Mutations at a nanobody interface with an Aequorivita PAS domain-containing protein

The surface this nanobody covers on its target, a PAS domain-containing protein from Aequorivita, is mostly helical. The N-terminal helix presents hydrophobic side chains flanked by charges, a second helix ends in paired glutamates and phenylalanines, and a short loop between two further helices adds a phenylalanine and a histidine.

Target sequence: MEQENDFIKREIQKLTMILMKLFDKTSSADVNSFEAVVFETNEKLEEFFGFTLNEIATTENSKLMEKAESFHEVHLEKLIEVVYQIIQKSEEVKMDFDFETKELSKKLLLMIDFANDKSKSFSVERMNMKSQLIKNSNK

Starting nanobody: QLQLVESGGGLVQAGGSLRLSCTASGSTYLMGWFRQGPGKEREFVAYIFVGGRNPYYADSVKGRFTISRDNAKNTLYLQMNSLKSEDTAVYYCAAIPPEDPNFDLVWGKGTRVTVSS

Here is the predicted structure of the unmutated complex.
């Protein structure tokens, strides 16, 4: 029991660290490095969550939310942060990829609302991300 | 509370195959298989993040065992091929509910697999 729990907890902590590192890499990326960061992000999202950024953007809403129900709250939060940073960086460096930023933003708003609905506590970060996504869509 | 019900255990000759099933009563974030052989400590066999596509295996079963899920049935499978006497064990399904803040495993009661030579 204790050894099996410790093993699994270490594997889950590796995922948390991977997501935090992807956020940091995205934040510090420039026009020369961002394509590699998007590639790595897609590999990790597919490995751990079963979709790429384009799949988030194009999956029907009810199916996307059904999949989100299987995510642990901590990793759902980190996933939202990573996708948000990808959107912001894509607009900052003006690079195009196989995902439509406008559609990805719409799906991320749904995921934020889902996370808010499941959480027992307020998150200033989720509210700030939501406000920024809505503001950008009006431009 | 989340409950896990295993099935598919039995007696099989070495070199044979067996498929274990585990049905969960509710949402799961991670599911996996562990086993406990006679006189041994319980050991990791395989796990998968329920939403993910990449399963993870212990070295001792890599290439012979395949973990998979049927999301519609909320069921985890372990396909065991090329079975060896060393695979004789009680196999336990384990899962983490998405809402568990400590990532603690919930355990099934186990299903016995006996591999005869």
């Amino acid at each position: 029991m204790e050894q099996e729990n410790d093993f699994i907890k270490r594997e889950i902590q590796k995922l948390t660290m991977i997501l935090m590192k992807l956020f940091d890499k995205t934040s510090s990326a420039d026009v020369n490095s961002f394509e590699a960061v998007v590639f790595e992000t897609n590999e990790k999202l597919e490995e751990f969550f079963g979709f790429t950024l384009n799949e988030i953007a194009t999956t029907e809403n009810s199916k996307l939310m059904e999949k989100a129900e299987s995510f642990h709250e901590v990793h759902l939060e980190k996933l939202i942060e990573v996708v948000y940073q990808i959107i912001q960086k894509s607009e900052e460096v003006k690079m195009d990829f196989d995902f439509e930023t406008k559609e990805l933003s719409k799906k991320l708003l749904l995921m934020i609302d889902f996370a808010n609905d499941k959480s027992k506590s307020f998150s200033v970060e989720r509210m700030n991300m939501k406000s920024q996504l809505i503001k950008n869509s009006n431009k | 509370q989340l409950q896990l019900v295993e099935s598919g255990g039995g007696l099989v000759q070495a070199g044979g195959s067996l498929r274990l099933s585990c049905t969960a009563s509710g949402s799961t974030y991670l599911m996996g298989w562990f086993r406990q052989g006679p006189g041994k400590e319980r050991e990791f066999v395989a796990y998968i993040f329920v939403g993910g596509r990449n399963p993870y295996y212990a070295d001792s079963v890599k290439g012979r065992f395949t973990i998979s899920r049927d999301n519609a049935k909320n069921t985890l499978y372990l396909q065991m091929n090329s079975l060896k006497s060393e695979d004789t064990a009680v196999y336990y399904c384990a899962a983490i509910p998405p809402e568990d803040p400590n990532f603690d495993l919930v355990w099934g009661k186990g299903t016995r697999v006996t591999v005869s030579s």

All structures and outcomes here are computed, with predicted scores standing in for measured affinities. Numbering is sequential along each chain and follows no antibody scheme. Each trial is built on, and compared with, the best design so far, called the working design.

The first trial, Gly51→Tyr in the nanobody's CDR2, gives a better predicted binder. The glycine makes backbone hydrogen bonds to target Gly50 and Lys67. Tyrosine keeps the first and packs against target Lys67, Ser70 and Phe71, so it probably helps by covering surface that glycine leaves open. The mutation is carried forward.

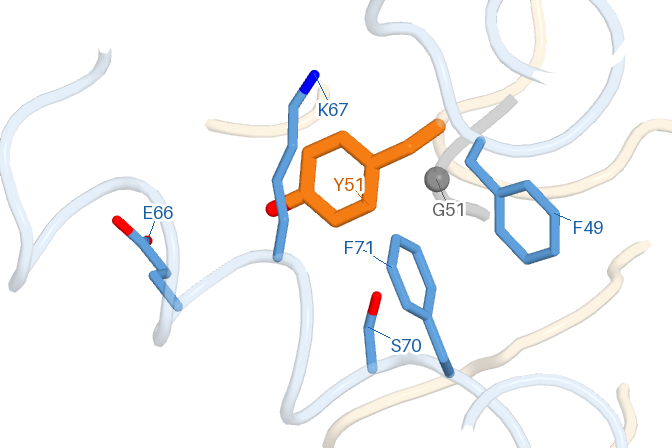
Gly51→Tyr near target Lys67, Ser70 and Phe71, with the old residue gray, the new one orange and the target's residues blue. These views use one predicted model apiece and draw its polar contacts as dashes; the text follows the consensus of the predictions, so the two can differ.

Tyr51→Trp together with Arg53→Lys is inferior by the score. Tryptophan still contacts target Lys67 and Phe71 but loses the backbone bond to Gly50. Lysine preserves the salt bridge to target Glu46 but gives up arginine's hold on Gly50. Both mutations loosen the same spot, which may explain the result, though neither can be blamed alone.

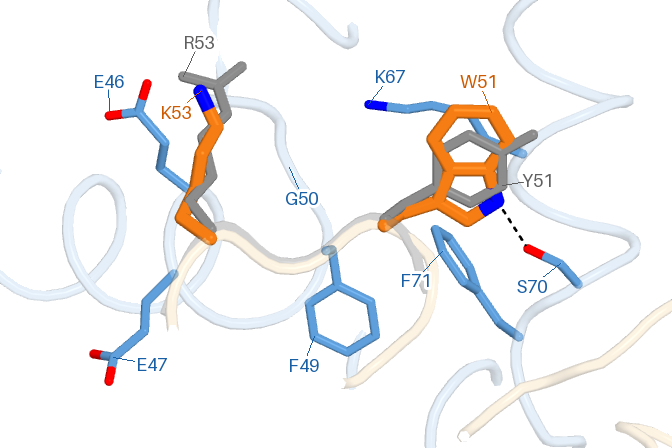
Tyr51→Trp and Arg53→Lys with target Glu46, Gly50, Lys67 and Phe71.

Asp104→Tyr, in CDR3, is expected to leave affinity about the same and is not kept. A salt bridge to target Lys9 gives way to packing against that lysine, and the backbone of binder Asn102 loses its bond to it. The new packing may roughly repay the lost polar contacts.

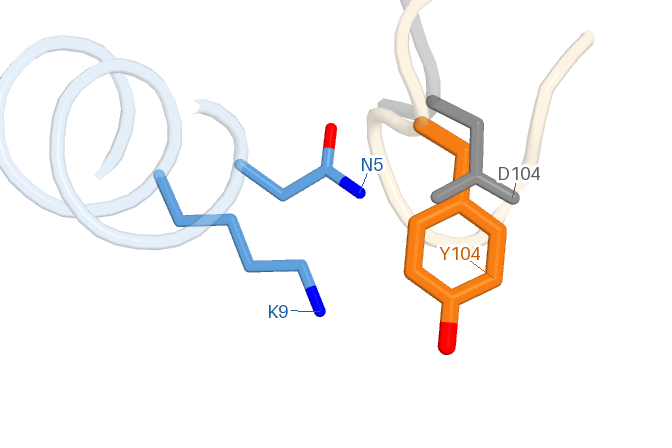
Asp104→Tyr beside target Asn5 and Lys9.

Arg53→Tyr makes a far poorer predicted binder. Arginine pairs with target Glu46, bonds to the Gly50 backbone and joins its own backbone to that of Glu47. With tyrosine the nanobody cannot be placed reliably, so there are no new contacts to read. A neutral, rigid ring is plausibly a poor match for this acidic helix end.

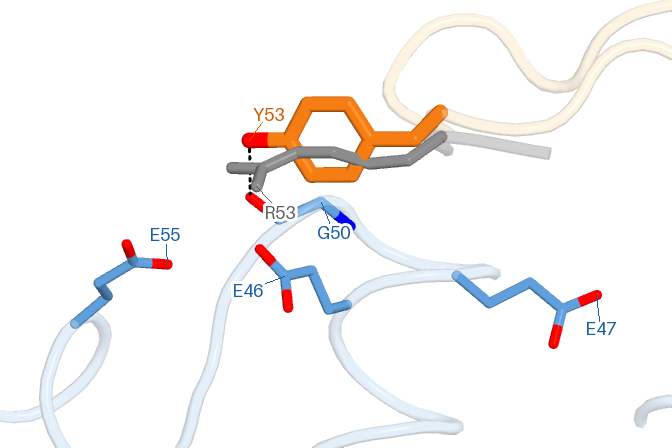
Arg53→Tyr with target Glu46, Glu47, Gly50 and Glu55.

The next trial combines Tyr47→His in the framework with Pro97→Ala in CDR3, and is level with the working design by the score. Histidine keeps the hydrogen bond to target Glu11 while losing tyrosine's packing on Phe7 and Glu11, which suggests that this packing is dispensable. Binder residue 97 only grazes target His72 in either form. The pair is set aside.

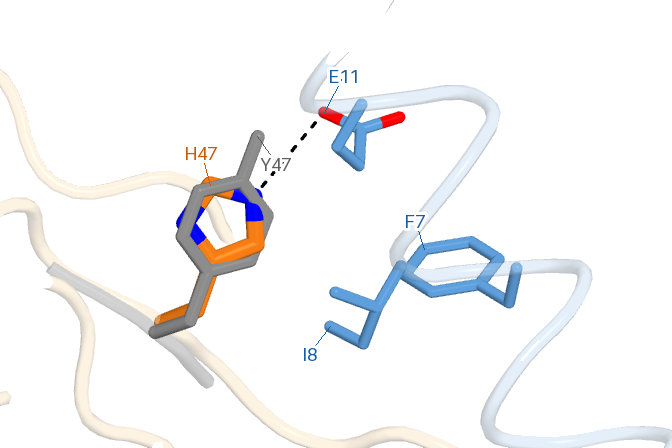
Tyr47→His facing target Phe7, Ile8 and Glu11.

Thr28→Ala, in CDR1, is expected to enhance affinity and joins the working design. Neither residue does more than brush target Ser70. Binder Tyr47 gains packing on target Ile8 elsewhere, but the local contacts do not explain the improvement.

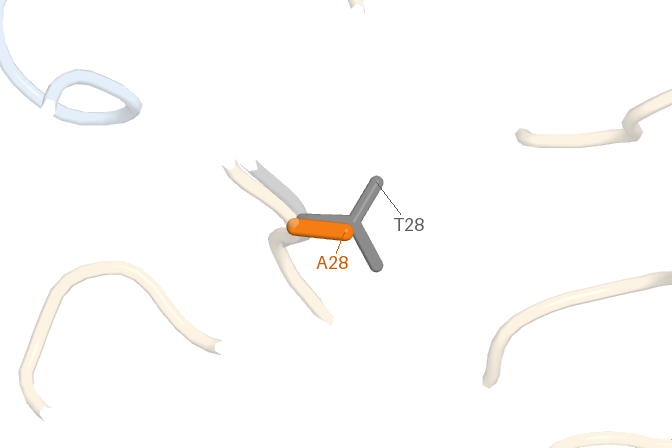
Thr28→Ala, with no target residue near enough to draw.

With Asn102→Asp, the design is a comparable predicted binder. The asparagine scarcely reaches target Lys9, while the aspartate bonds to it through the backbone. The added charge forms no salt bridge, and the working design retains asparagine.

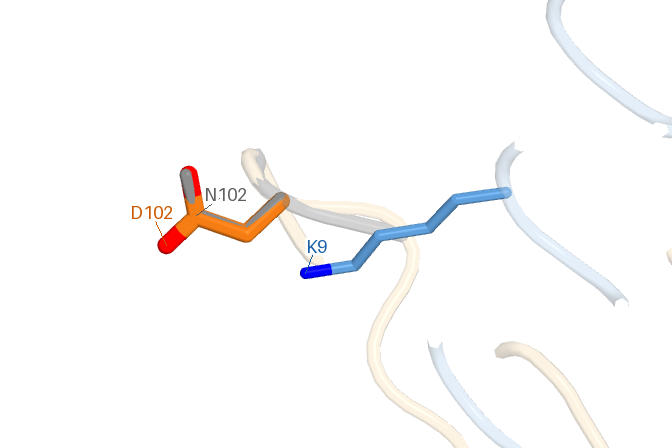
Asn102→Asp next to target Lys9.

Changing the binder by Phe49→Tyr and Asp100→Ser makes it far superior by the score, and both mutations are carried forward. Tyrosine lies against target Ile12, Leu15 and Phe48 just as phenylalanine does, and serine keeps the backbone bond to target His72. Elsewhere, binder Tyr29 gains contact with the target's own Phe49, while binder Ile96 loses target Ile8. These modest shifts do not account for so large a gain, and the credit cannot be assigned to either mutation.

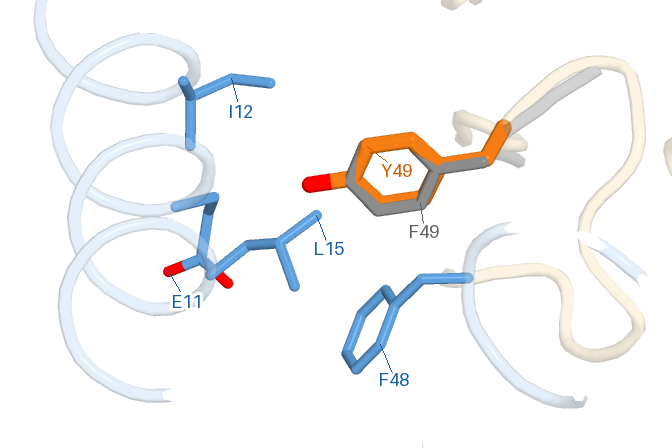
Binder Phe49→Tyr among target Glu11, Ile12, Leu15 and Phe48.

Phe103→Leu is expected to reduce affinity. The CDR3 phenylalanine spans target Ile12, His72, Val74 and His75. Leucine holds Ile12 and His72 and adds Lys9, but loses Val74 and His75. The broader ring seems better able to bridge the two helices.

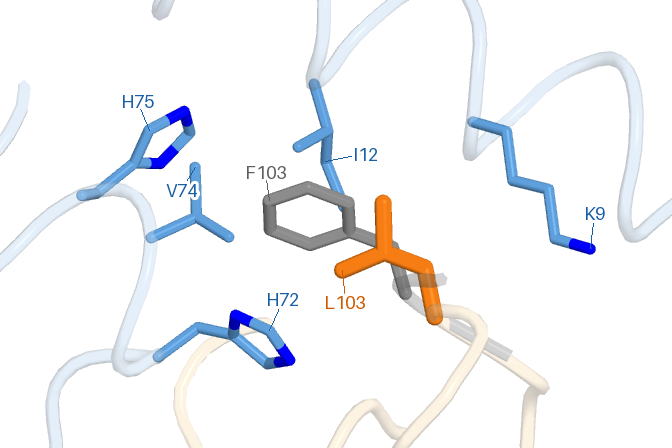
Phe103→Leu with target Lys9, Ile12, His72, Val74 and His75.

A much poorer predicted binder results from Tyr51→Ser. Where tyrosine packs on target Lys67 and Phe71 and bonds to the Gly50 backbone, the serine variant yields no dependable model of the complex. Losing the ring is probably only part of the cause, since the starting design docks with glycine here.

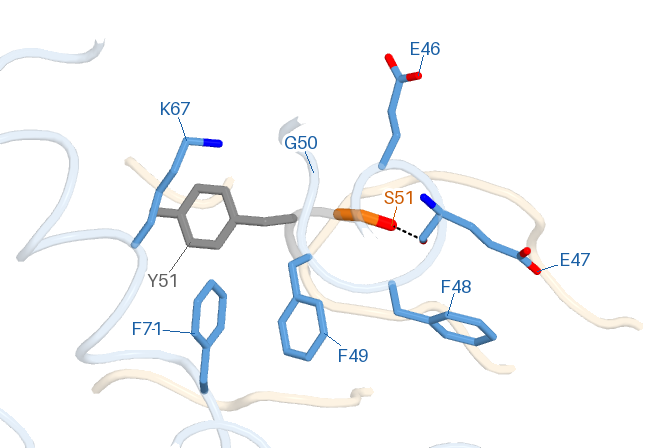
Tyr51→Ser near target Gly50, Lys67 and Phe71.

Pro98→Tyr with Leu105→Ile, both in CDR3, is far inferior by the score. Proline rests on target Ser70 and shares a backbone bond with Glu73, while leucine packs on target Ile8. The double mutant's placement is too uncertain to interpret. Removing proline's constraint or adding a β-branched side chain could disturb the loop, and this trial cannot separate the two.

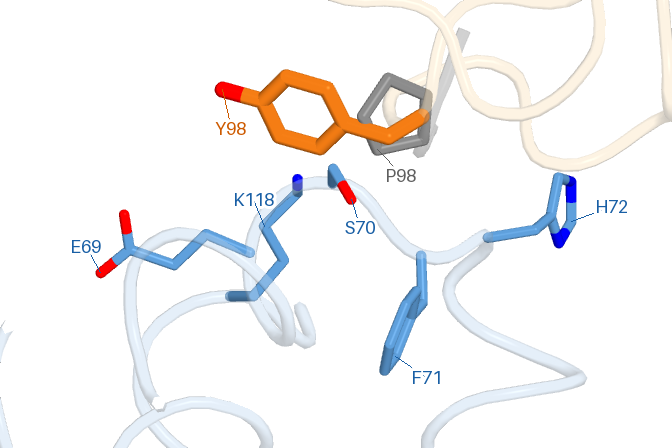
Pro98→Tyr with target Glu69, Ser70, Phe71 and His72.

Asp104→Glu leaves predicted affinity essentially unchanged and is not adopted. The longer acid keeps the salt bridge to target Lys9 and adds a hydrogen bond to Asn5, while binder Tyr49 and Arg53 lose contact with target Ile12 and Gly50, respectively. Taken with the earlier tyrosine, this suggests a tolerant position.

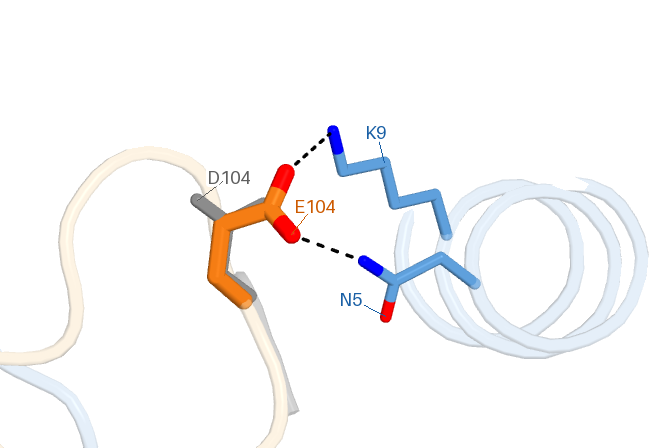
Asp104→Glu beside target Asn5 and Lys9.

Gly52→Ser is expected to reduce affinity sharply. This CDR2 glycine skims the target from Glu46 to Gly50. Serine adds a bond to the target Glu47 backbone and packs on Phe48, but binder Tyr51 loses its backbone bond to target Gly50, and binder Tyr29 and Tyr49 lose some packing. Even a small side chain here may unseat the loop.

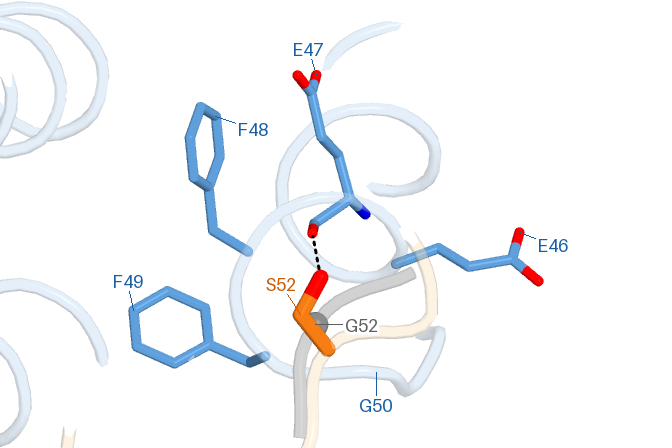
Gly52→Ser against the target stretch from Glu46 to Gly50.

In CDR1, Tyr29→Glu is neither superior nor inferior by the score. Tyrosine packs on target Phe49, Phe71, His72 and His75 and hydrogen-bonds to His75. Glutamate keeps all but the Phe49 contact and adds bonds to the backbones of target Ser70 and His72. Contacts lost by binder Tyr51 and Arg53 may offset those additions. The tyrosine stays.

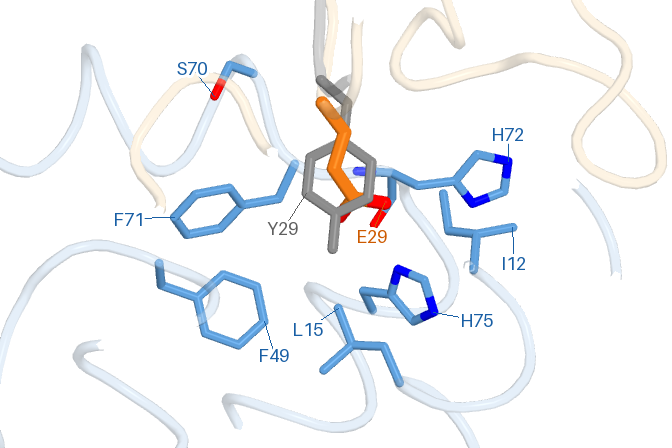
Tyr29→Glu with target Phe49, Ser70, Phe71, His72 and His75.

Pro98→Gln gives a far poorer predicted binder. Glutamine retains proline's contacts with target Ser70 and Glu73 and adds hydrogen bonds to Lys118 and the Glu69 backbone, yet binder Tyr51 loses its bond to target Gly50. Proline may matter for the loop shape it imposes, which would also fit the earlier double mutant carrying tyrosine here.

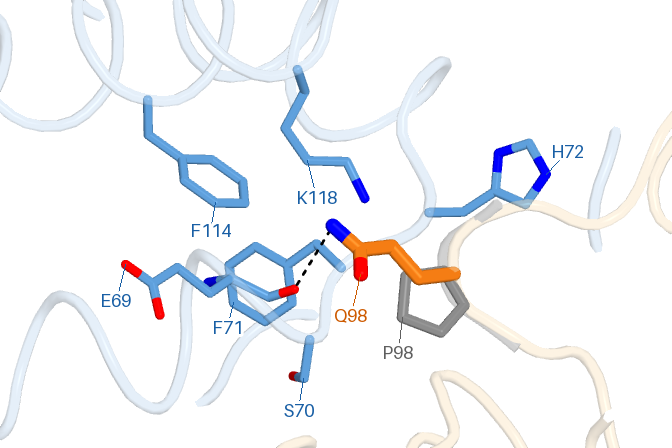
Pro98→Gln near target Glu69, Ser70 and Lys118.

By the score, Tyr29→Asp is inferior to the working design. Aspartate makes the same hydrogen bonds as glutamate, but loses tyrosine's packing on target His75 as well as on Phe49. Because glutamate is tolerated, the shorter reach is a likelier cause than the charge.

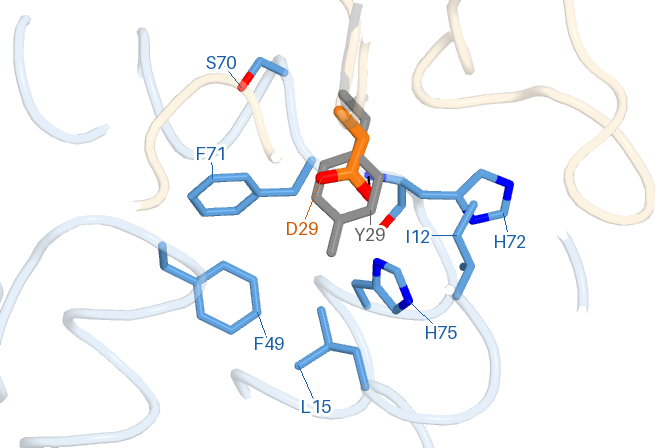
Tyr29→Asp with target Phe49, Ser70, Phe71, His72 and His75.

Tyr49→Asn combined with Ile96→Trp is expected to reduce affinity greatly. Both original residues pack on target Ile12, with the tyrosine also covering Leu15 and Phe48, and the mutant has no reliably modelled binding position. A small polar residue may leave this hydrophobic patch uncovered, or tryptophan may crowd it, but neither is tested alone.

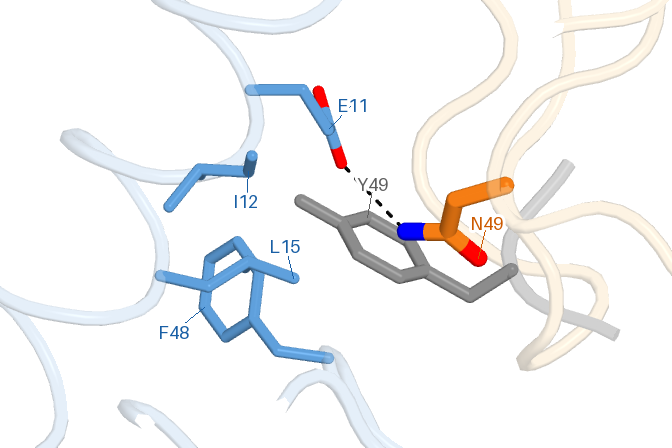
Tyr49→Asn among target Glu11, Ile12, Leu15 and Phe48.

The best design overall carries Thr28→Ala, Phe49→Tyr, Gly51→Tyr and Asp100→Ser. It is a far better predicted binder than the starting nanobody, and its interface is modelled with confidence.

Final sequence: QLQLVESGGGLVQAGGSLRLSCTASGSAYLMGWFRQGPGKEREFVAYIYVYGRNPYYADSVKGRFTISRDNAKNTLYLQMNSLKSEDTAVYYCAAIPPESPNFDLVWGKGTRVTVSS

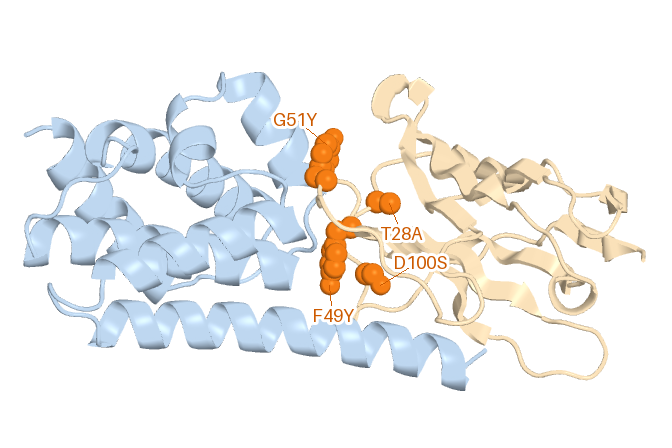
The whole final complex, with the target pale blue, the binder pale orange and the side chains that differ from the start as orange spheres.

Against this target, the predictions favor aromatic side chains at binder position 49 over target Ile12, Leu15 and Phe48, at 51 (preferably tyrosine) against target Lys67 and Phe71, and at 103 between target Ile12 and His75. They favor binder Arg53 beside target Glu46, and a residue at binder position 29 long enough to pack on target His75 as well as bond to it. Binder Ala28 is preferred for unclear reasons, and Ser100 is supported only in company with Tyr49. Binder positions 47, 97, 102 and 104 accept the substitutions tried.

The predictions argue against shrinking the rings at binder positions 51 and 103, putting tyrosine at 53, or disturbing the CDR2 backbone bond to target Gly50. They also favor keeping binder Gly52 and Pro98, where replacements can add hydrogen bonds and still give much poorer predicted binders.